Designing a minibinder for ribosomal protein bS20

The target is small ribosomal subunit protein bS20 from Opitutae bacterium.

Target sequence: MANSKSALKNARKTRARTLRNRHVKSRLKTLERQFQTCLEGKDEEAARKASAIFISALDRAAKSSIIHENKAARKKSACAKKLAAGAKTPSKSSQDKAPEETPEVTEES

Starting binder sequence: SPSLWDEIDEVREELIEVILDAEDAGLVEMARRLRASFSRFERVVFDGSAAEIREFMRELRRYLRESRRELRSQ

Modelled complex:
Amino acid sequence: MANSKSALKNARKTRARTLRNRHVKSRLKTLERQFQTCLEGKDEEAARKASAIFISALDRAAKSSIIHENKAARKKSACAKKLAAGAKTPSKSSQDKAPEETPEVTEES
Amino acid sequence: SPSLWDEIDEVREELIEVILDAEDAGLVEMARRLRASFSRFERVVFDGSAAEIREFMRELRRYLRESRRELRSQ
């Protein structure tokens, strides 16, 4: 029987926290990559969903001091800017004149 | 249905617990192999596709089951 059961429990908690912190950083990089992939080839809906998950994870990691608050703030701002740029493109169904610019090459043949 | 990230979190927490149990039991070789698996898991989660992550978790769950059995036999 260990005389310092509290010390052993605290040491175990510290080891668990160290391992867990490593996984949080790994998850953040995966979520960022997933967001960027959605931006490159998908519609606005997928990108918005991916950014919400990434932003939530950034906030959690900053609250736990796993990443610096300034880093979290910069990445959140970049996400918002990229989403806003995507919302201005005519990828939404509100555009009604986009195909009118296409030349009638196939008809001349 | 739980997301892939929920499954990853569940497996990670289980792996952490088995690592700590092996260390507390003085099973140095088992703990070393489990920590190596943890590092590989982190890389797969970081670099892998959803399919690659799920495949690794399947193998890892089997390994964790064997490790727990060995812990109980100590």

All structures and binding effects described here come from computation, and none has been measured.

1. Is it correct to say that E17W+D47R outperforms the starting design? No, it is predicted to underperform. Glu17, on the binder's first helix, forms a salt bridge with target Arg12, while Asp47, on its second helix, only grazes target Arg33. Tryptophan cannot keep the bridge, and the new arginine would bring like charges together. Either could hurt, though the mutant cannot be placed reliably on the target. The starting sequence remains the working design.

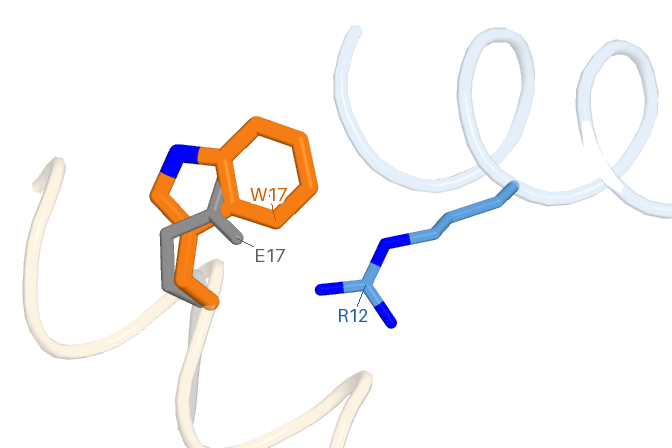
E17W overlaid on the earlier pose beside target Arg12, with the old side chain gray, the new one orange and the target's residues blue. Only one of the repeated predictions is pictured each time, with dashes for its possible hydrogen bonds; only those that persist from model to model count as bonds in the text.

2. Should I prioritize L20Q+F38I+F46Q when choosing which binders to make? No, predicted binding falls sharply. In the working design, Leu20 rests against target Arg12, Arg15 and Ala16, Phe38 against target Leu19 and Arg22, and Phe46 against target Lys29. The mutations make these hydrophobic side chains polar or smaller, which plausibly weakens packing along both helices. No dependable complex emerges to show which loss matters most.

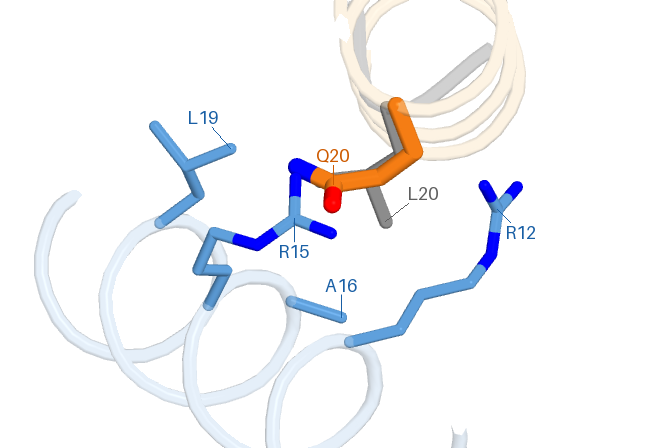
L20Q overlaid on the earlier pose, with target Arg12, Arg15, Ala16 and Leu19.

3. Does L20Q+D47E improve binding to the target? No, it makes modelled binding much worse. The mutant's pose is uncertain, but D47E merely lengthens an acid that hardly reaches target Arg33, so suspicion falls on L20Q. Target Ala16 and the hydrocarbon stems of target Arg12 and Arg15 offer a greasy surface that probably suits leucine better than an amide.

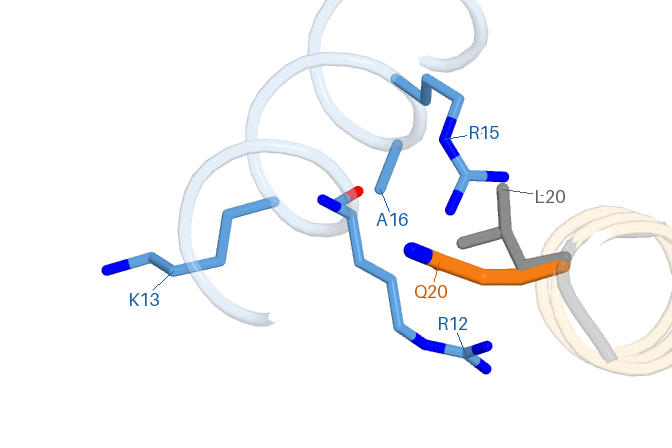
L20Q overlaid on the earlier pose, with target Arg12, Lys13, Arg15 and Ala16.

4. May I ask whether F38L+F41S+E42R is bad news for binding? No, it is very good news, with a large predicted gain. The binder shifts, and Leu38 lies against target His23, whereas Phe38 met target Leu19 and Arg22. Glu42 only brushed target His23 and Ser26, but Arg42 settles against them and target Arg22. Ser41 just reaches target His23, where Phe41 had no lasting contact. Elsewhere, binder Glu13 gains packing against target Arg20, while binder Ile19 leaves target Leu19 and binder Leu20 loses its backbone hydrogen bond to target Arg12. A better fit around His23 may outweigh those losses, though no single mutation can take the credit. This becomes the working design.

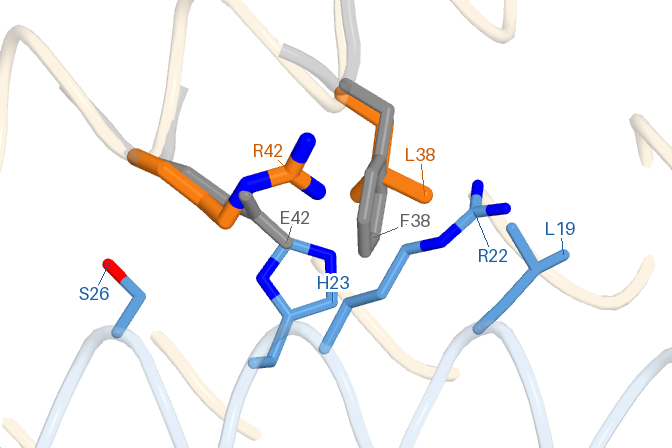
E42R and F38L with target Leu19, Arg22, His23 and Ser26, the old binder superimposed on the new pose.

5. How does W5F+D9S+F46Q change binding? It severely erodes computed binding. Binder Trp5 lies against target Arg27, Thr30 and Pro103, and the smaller phenylalanine keeps only Pro103. Ser9 gives up the salt bridge from Asp9 to target Arg27. Gln46 still touches target Thr30 and hydrogen-bonds to it, but drops the contacts Phe46 made with target Lys29 and Arg33. As the pose shifts, binder Asp47 also loses a salt bridge to Arg33. Reduced packing and charge pairing probably both contribute.

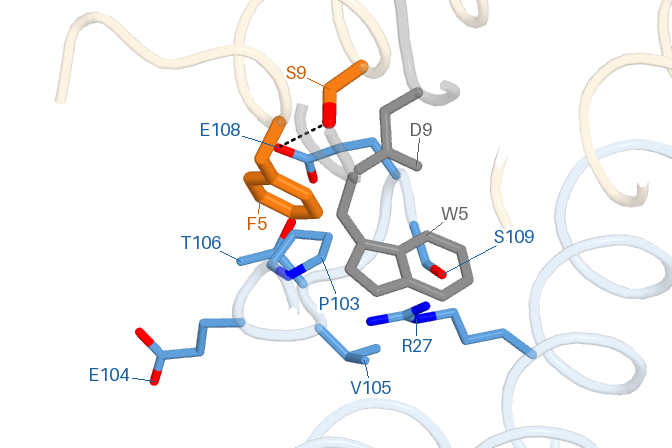
W5F and D9S, with target Arg27, Pro103 and nearby residues of the target's tail.

6. If the working design acquired S3D+E13P, which way would binding move? Far downward, the prediction says. Binder Ser3 has no regular partner, but Glu13 lies along target Arg20 and pairs with its charge. Proline removes that acid and tends to break helices, making E13P the likelier cause, although there is no trustworthy model of the mutant complex.

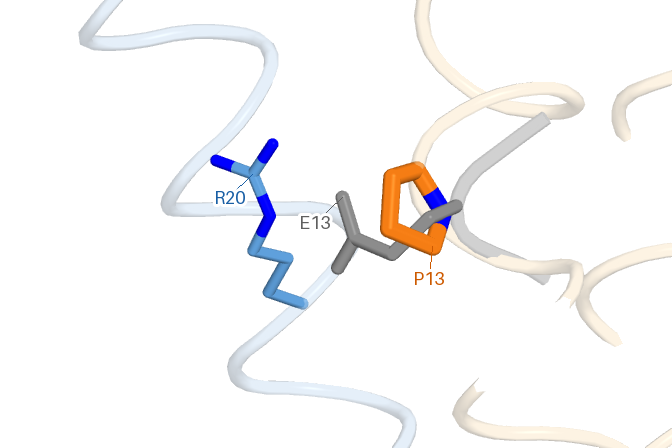
E13P overlaid on the earlier pose, beside target Arg20.

7. Is it correct to say that E23K+R35F+R42K outperforms the working design? No, it is predicted to fall far short. E23K reverses the charge of an acid paired with target Arg15. R35F removes a positive charge near target Arg22, but also changes a side chain resting on target Leu19. R42K keeps the charge while altering the group that fits against target Arg22, His23 and Ser26. With the new pose unresolved, repulsion from Arg15 is only a reasonable guess.

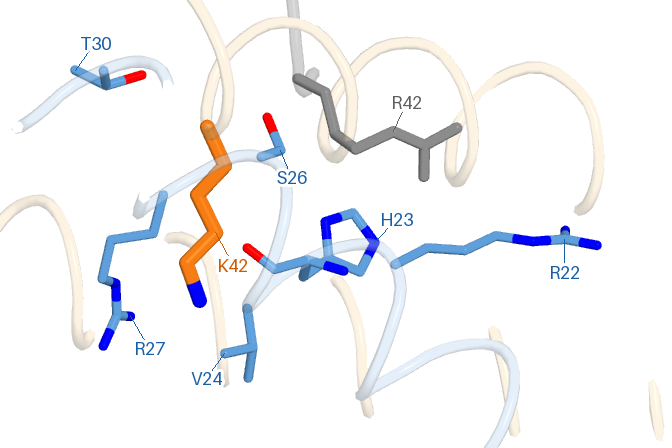
R42K overlaid on the earlier pose, with target residues including Arg22, His23, Ser26 and Arg27.

8. Should S3T+D9N+D24T be high on my list of binders to make? No, move it well down, as expected binding drops steeply. Binder Asp9 pairs with target Arg27, and binder Asp24 with target Arg12 and Arg15, while Ser3 holds nothing steadily. Asparagine and threonine can form hydrogen bonds but carry no charge, which may explain why this design finds no convincing position on such a basic surface.

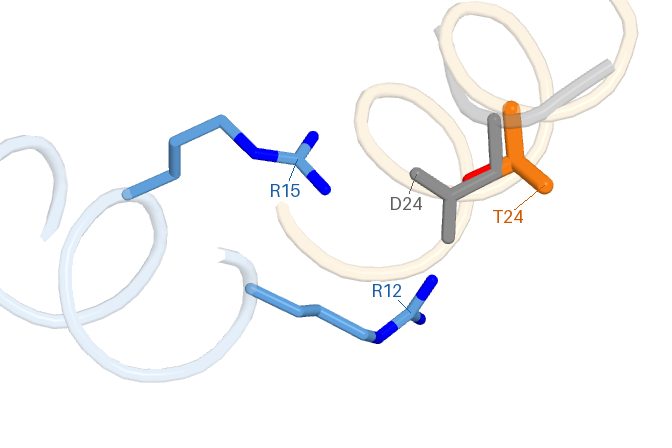
D24T overlaid on the earlier pose, with target Arg12 and Arg15.

9. Does L4V+I16L+D24E improve binding? No, predicted binding is much worse. Binder Leu4 touches target Pro103, Ile16 nestles among target Ala16, Leu19 and Arg20, and Asp24 bridges target Arg12 and Arg15. Each mutation preserves chemical character, so the old contacts do not readily explain the loss, and the new ones cannot be established. Side-chain length and branching may matter here.

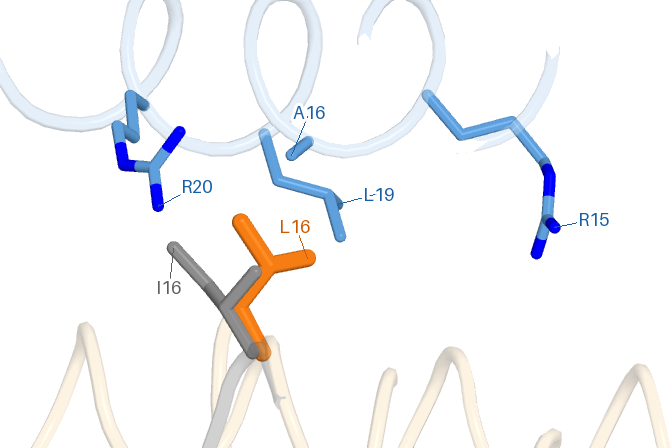
I16L overlaid on the earlier pose, with target Arg15, Ala16, Leu19 and Arg20.

10. Would D21N+D24N+R35P be bad news for the binder? Yes, very bad news for its computed binding. The amides keep roughly the shape of binder Asp21 and Asp24 but erase the charges that pair with target Arg12 and, for Asp24, Arg15. Proline replaces binder Arg35, which leans on target Leu19, and could distort the second helix. Either effect might account for the lack of a well-defined complex.

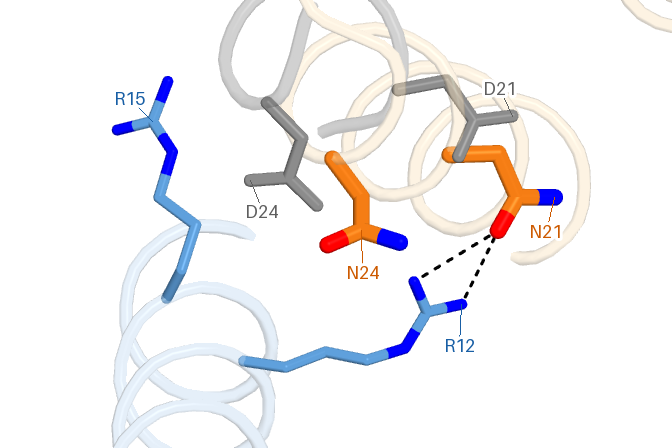
D24N and D21N, with target Arg12 and Arg15.

11. Briefly, what does R12T+A31S do to binding? It boosts predicted binding. The binder's own Arg12 touches target His23 and hydrogen-bonds to it, and Thr12 keeps only the packing. Binder position 31 has no stable contact before or after, and binder Glu13, Ile16 and Arg42 each lose some packing. The contacts therefore do not explain the gain, though shedding a positive charge near a basic target may help. Both mutations join the working design.

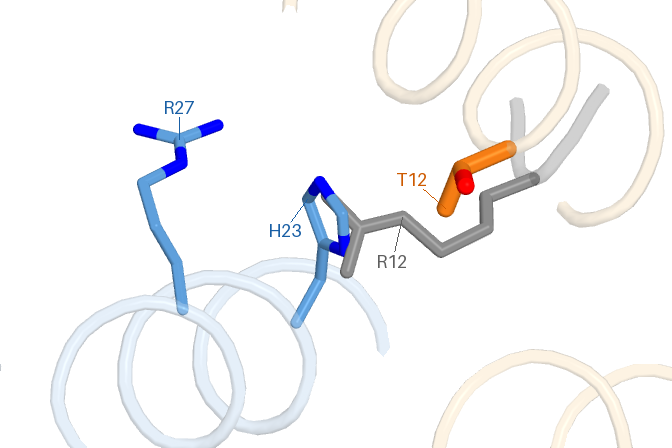
R12T on the binder, with target His23 and Arg27.

12. Supposing the working design took on L20R+E23D+R54I, where would binding go? Most likely a long way down, by the prediction. L20R puts a positive charge where leucine lies against target Arg12, Arg15 and Ala16, and E23D shortens the acid reaching for Arg15. Arg54, on the binder's third helix, has no persistent target contact. The mutant's placement is unclear, but the result fits the earlier hint that binder position 20 needs a hydrophobic side chain.

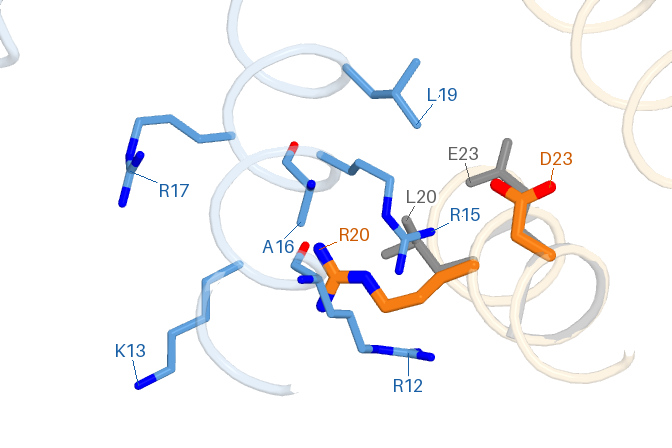
L20R and E23D overlaid on the earlier pose, with target residues including Arg12, Arg15 and Ala16.

13. Is it fair to say that R40A+F46A+D47E outperforms the working design? Yes, it is predicted to bind better. Phe46 lay against target Lys29, Thr30 and Arg33, with a backbone hydrogen bond to Arg33. The binder now adopts a different pose, in which Ala46 meets target Thr30, Leu31 and Gln34. The salt bridge from Asp47 to target Arg33 gives way to a glancing contact between Glu47 and target Gln34, and binder position 40 stays unengaged. The small alanine may permit the new seating, and removing Arg40 may ease general repulsion, but these effects are not separated. This is the new working design.

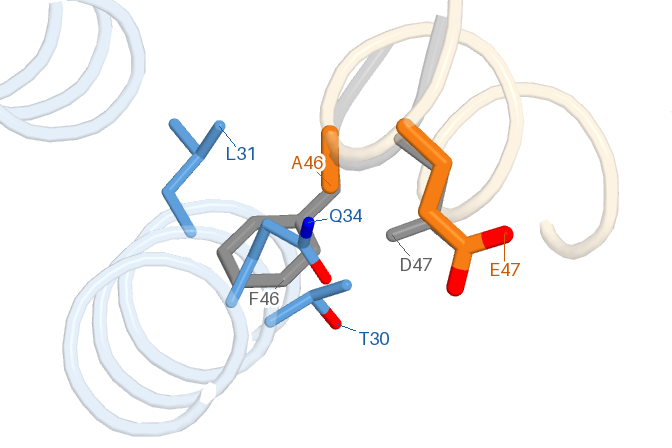
F46A and D47E with target Thr30, Leu31 and Gln34, the old binder superimposed on the new pose.

14. Should I give priority to making I16F+A46F+S73A? No, modelled binding falls heavily. Binder Ile16 fits against target Ala16, Leu19 and Arg20, and Ala46 against target Thr30, Leu31 and Gln34, while Ser73 has no consistent partner. A phenyl ring could crowd either site in the current pose, and no credible alternative pose appears. Earlier working designs accommodated Phe46, so any penalty there probably depends on how the binder sits.

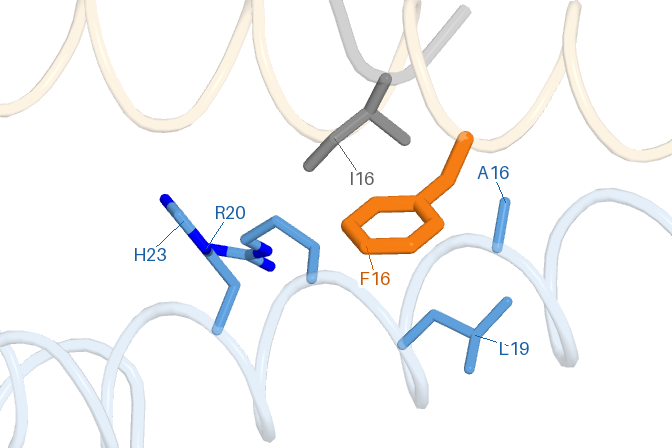
I16F, with target Ala16, Leu19, Arg20 and His23.

15. Does D6N+E47N improve binding to the target? No, it is predicted to be roughly neutral. The salt bridge from binder Asp6 to target Arg60 becomes a hydrogen bond, and Asn47 skims target Gln34 just as Glu47 did. Binder Trp5 loses contact with target Ile53. These acids seem dispensable, perhaps because binder Asp9 also pairs with Arg60 and position 47 is peripheral. The working design stays as it is.

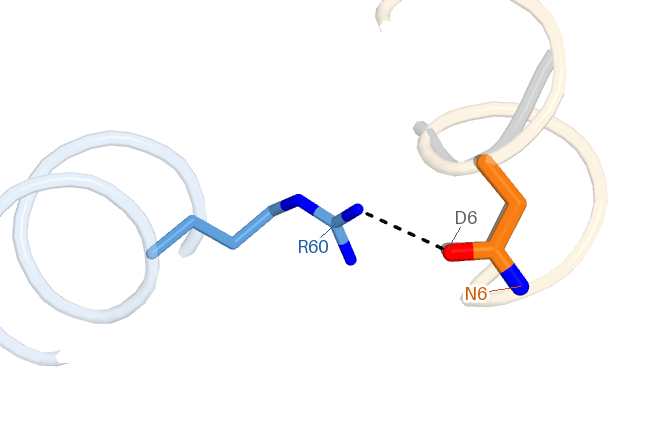
D6N, beside target Arg60.

16. May I ask if E13T+R35L spells bad news for binding? Yes, the predicted loss is large. Thr13 hydrogen-bonds to target Arg20 but lacks the salt bridge and packing of Glu13, and Leu35 scarcely reaches target Leu19, on which Arg35 rested. Binder Ile19 also loses that leucine, Glu17 its backbone hydrogen bond to target Arg12, and Asp24 its bridge to target Arg15. The shorter side chains appear to loosen this whole stretch of the interface.

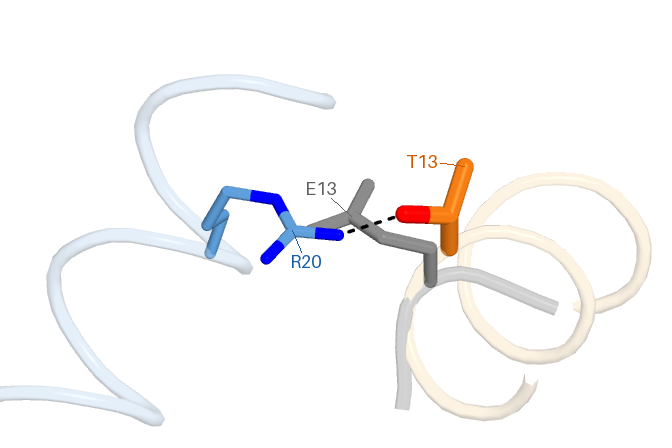
E13T, beside target Arg20.

17. In short, how does E17Q+E23H+R43H affect binding? It greatly erodes expected binding. Binder Glu17 and Glu23 form salt bridges with target Arg12 and Arg15 respectively, whereas Arg43 makes only faint contact with target Thr30. Neither glutamine nor histidine supplies a negative charge, so the lost acids are the likelier explanation, though the mutant's own contacts remain uncertain.

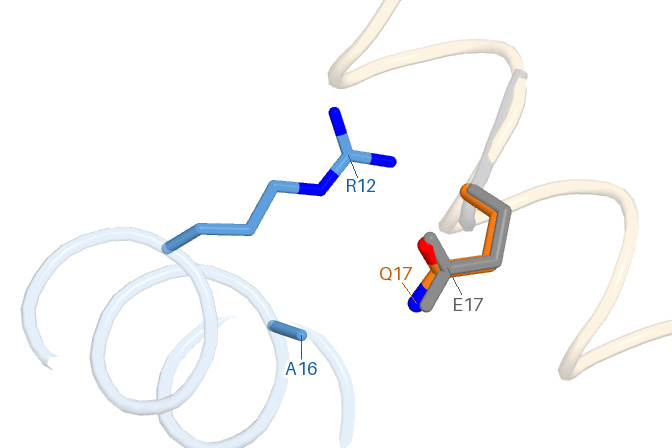
E17Q overlaid on the earlier pose, with target Arg12 and Ala16.

18. Were the working design to acquire P2R+D9Q+D24Q, in which direction would binding move? Steeply downward, as modelled. Gln9 loses the salt bridges that Asp9 made with target Arg27 and Arg60. Gln24 offers only a hydrogen bond to target Arg12, where Asp24 paired with both Arg12 and Arg15. Binder position 2 remains without a steady partner. Binder Leu20 gains contact with target Leu19, but the binder's Trp5, Leu38 and Ala46 lose some packing, and its Arg35 nears the like charge of target Arg15. Weaker charge complementarity probably underlies the decline, and the mutations are not kept.

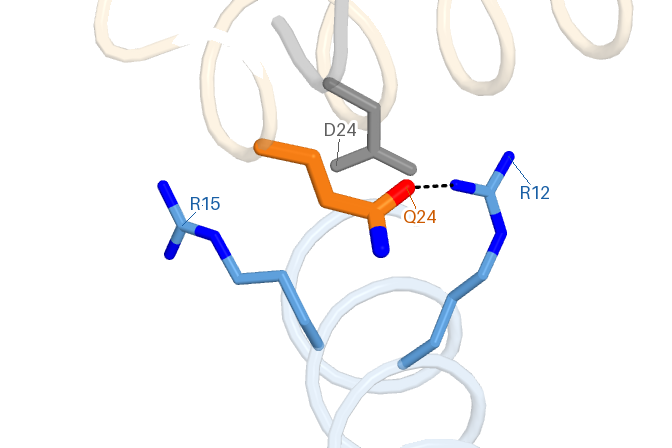
D24Q, with target Arg12 and Arg15.

The best design overall is design 13, which carries R12T+A31S+F38L+R40A+F41S+E42R+F46A+D47E. It is predicted to bind far better than the starting sequence, and its interface is modelled with confidence.

Final binder sequence: SPSLWDEIDEVTEELIEVILDAEDAGLVEMSRRLRASLSASRRVVAEGSAAEIREFMRELRRYLRESRRELRSQ

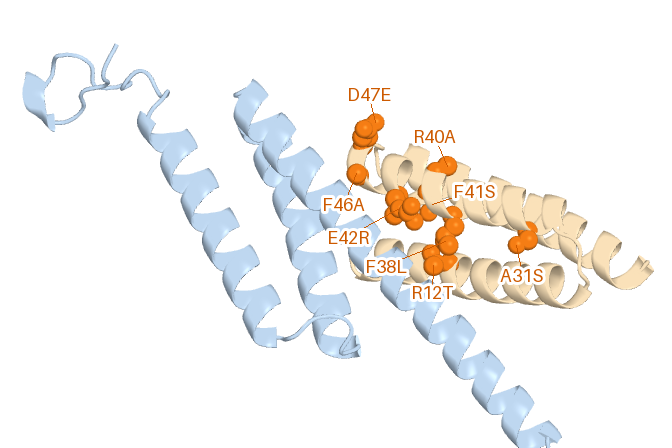
The whole final complex, with the target pale blue, the binder pale orange and the side chains that differ from the start as orange spheres.

The predictions favor a binder whose first helix lines up acids with the target's arginines. Binder Asp9 pairs with target Arg27 and Arg60, Glu13 with target Arg20, Glu17 and Asp21 with target Arg12, Glu23 with target Arg15, and Asp24 with both Arg12 and Arg15. Binder Asp6 also reaches target Arg60, but asparagine seems tolerated there. Between the acids belong well-fitting hydrophobic side chains: binder Ile16, Ile19 and Leu20 around target Ala16 and Leu19, and the broad ring of Trp5 against target Arg27, Leu31, Ile53, Ser56, Ala57 and Arg60.

On the second helix, they favor a long Arg35 against target Leu19, Leu38 and Arg42 around target His23, and a small Ala46 against target Thr30, Leu31 and Gln34. They disfavor neutralizing or reversing the acids from binder position 9 to 24, resizing those at 23 and 24, putting a polar residue at 20, reshaping Ile16, or placing proline within the contacting helices. Because every design changes several residues at once, these preferences are inferences, best supported where different replacements accompany the same predicted loss, as at binder positions 9, 20, 23 and 24.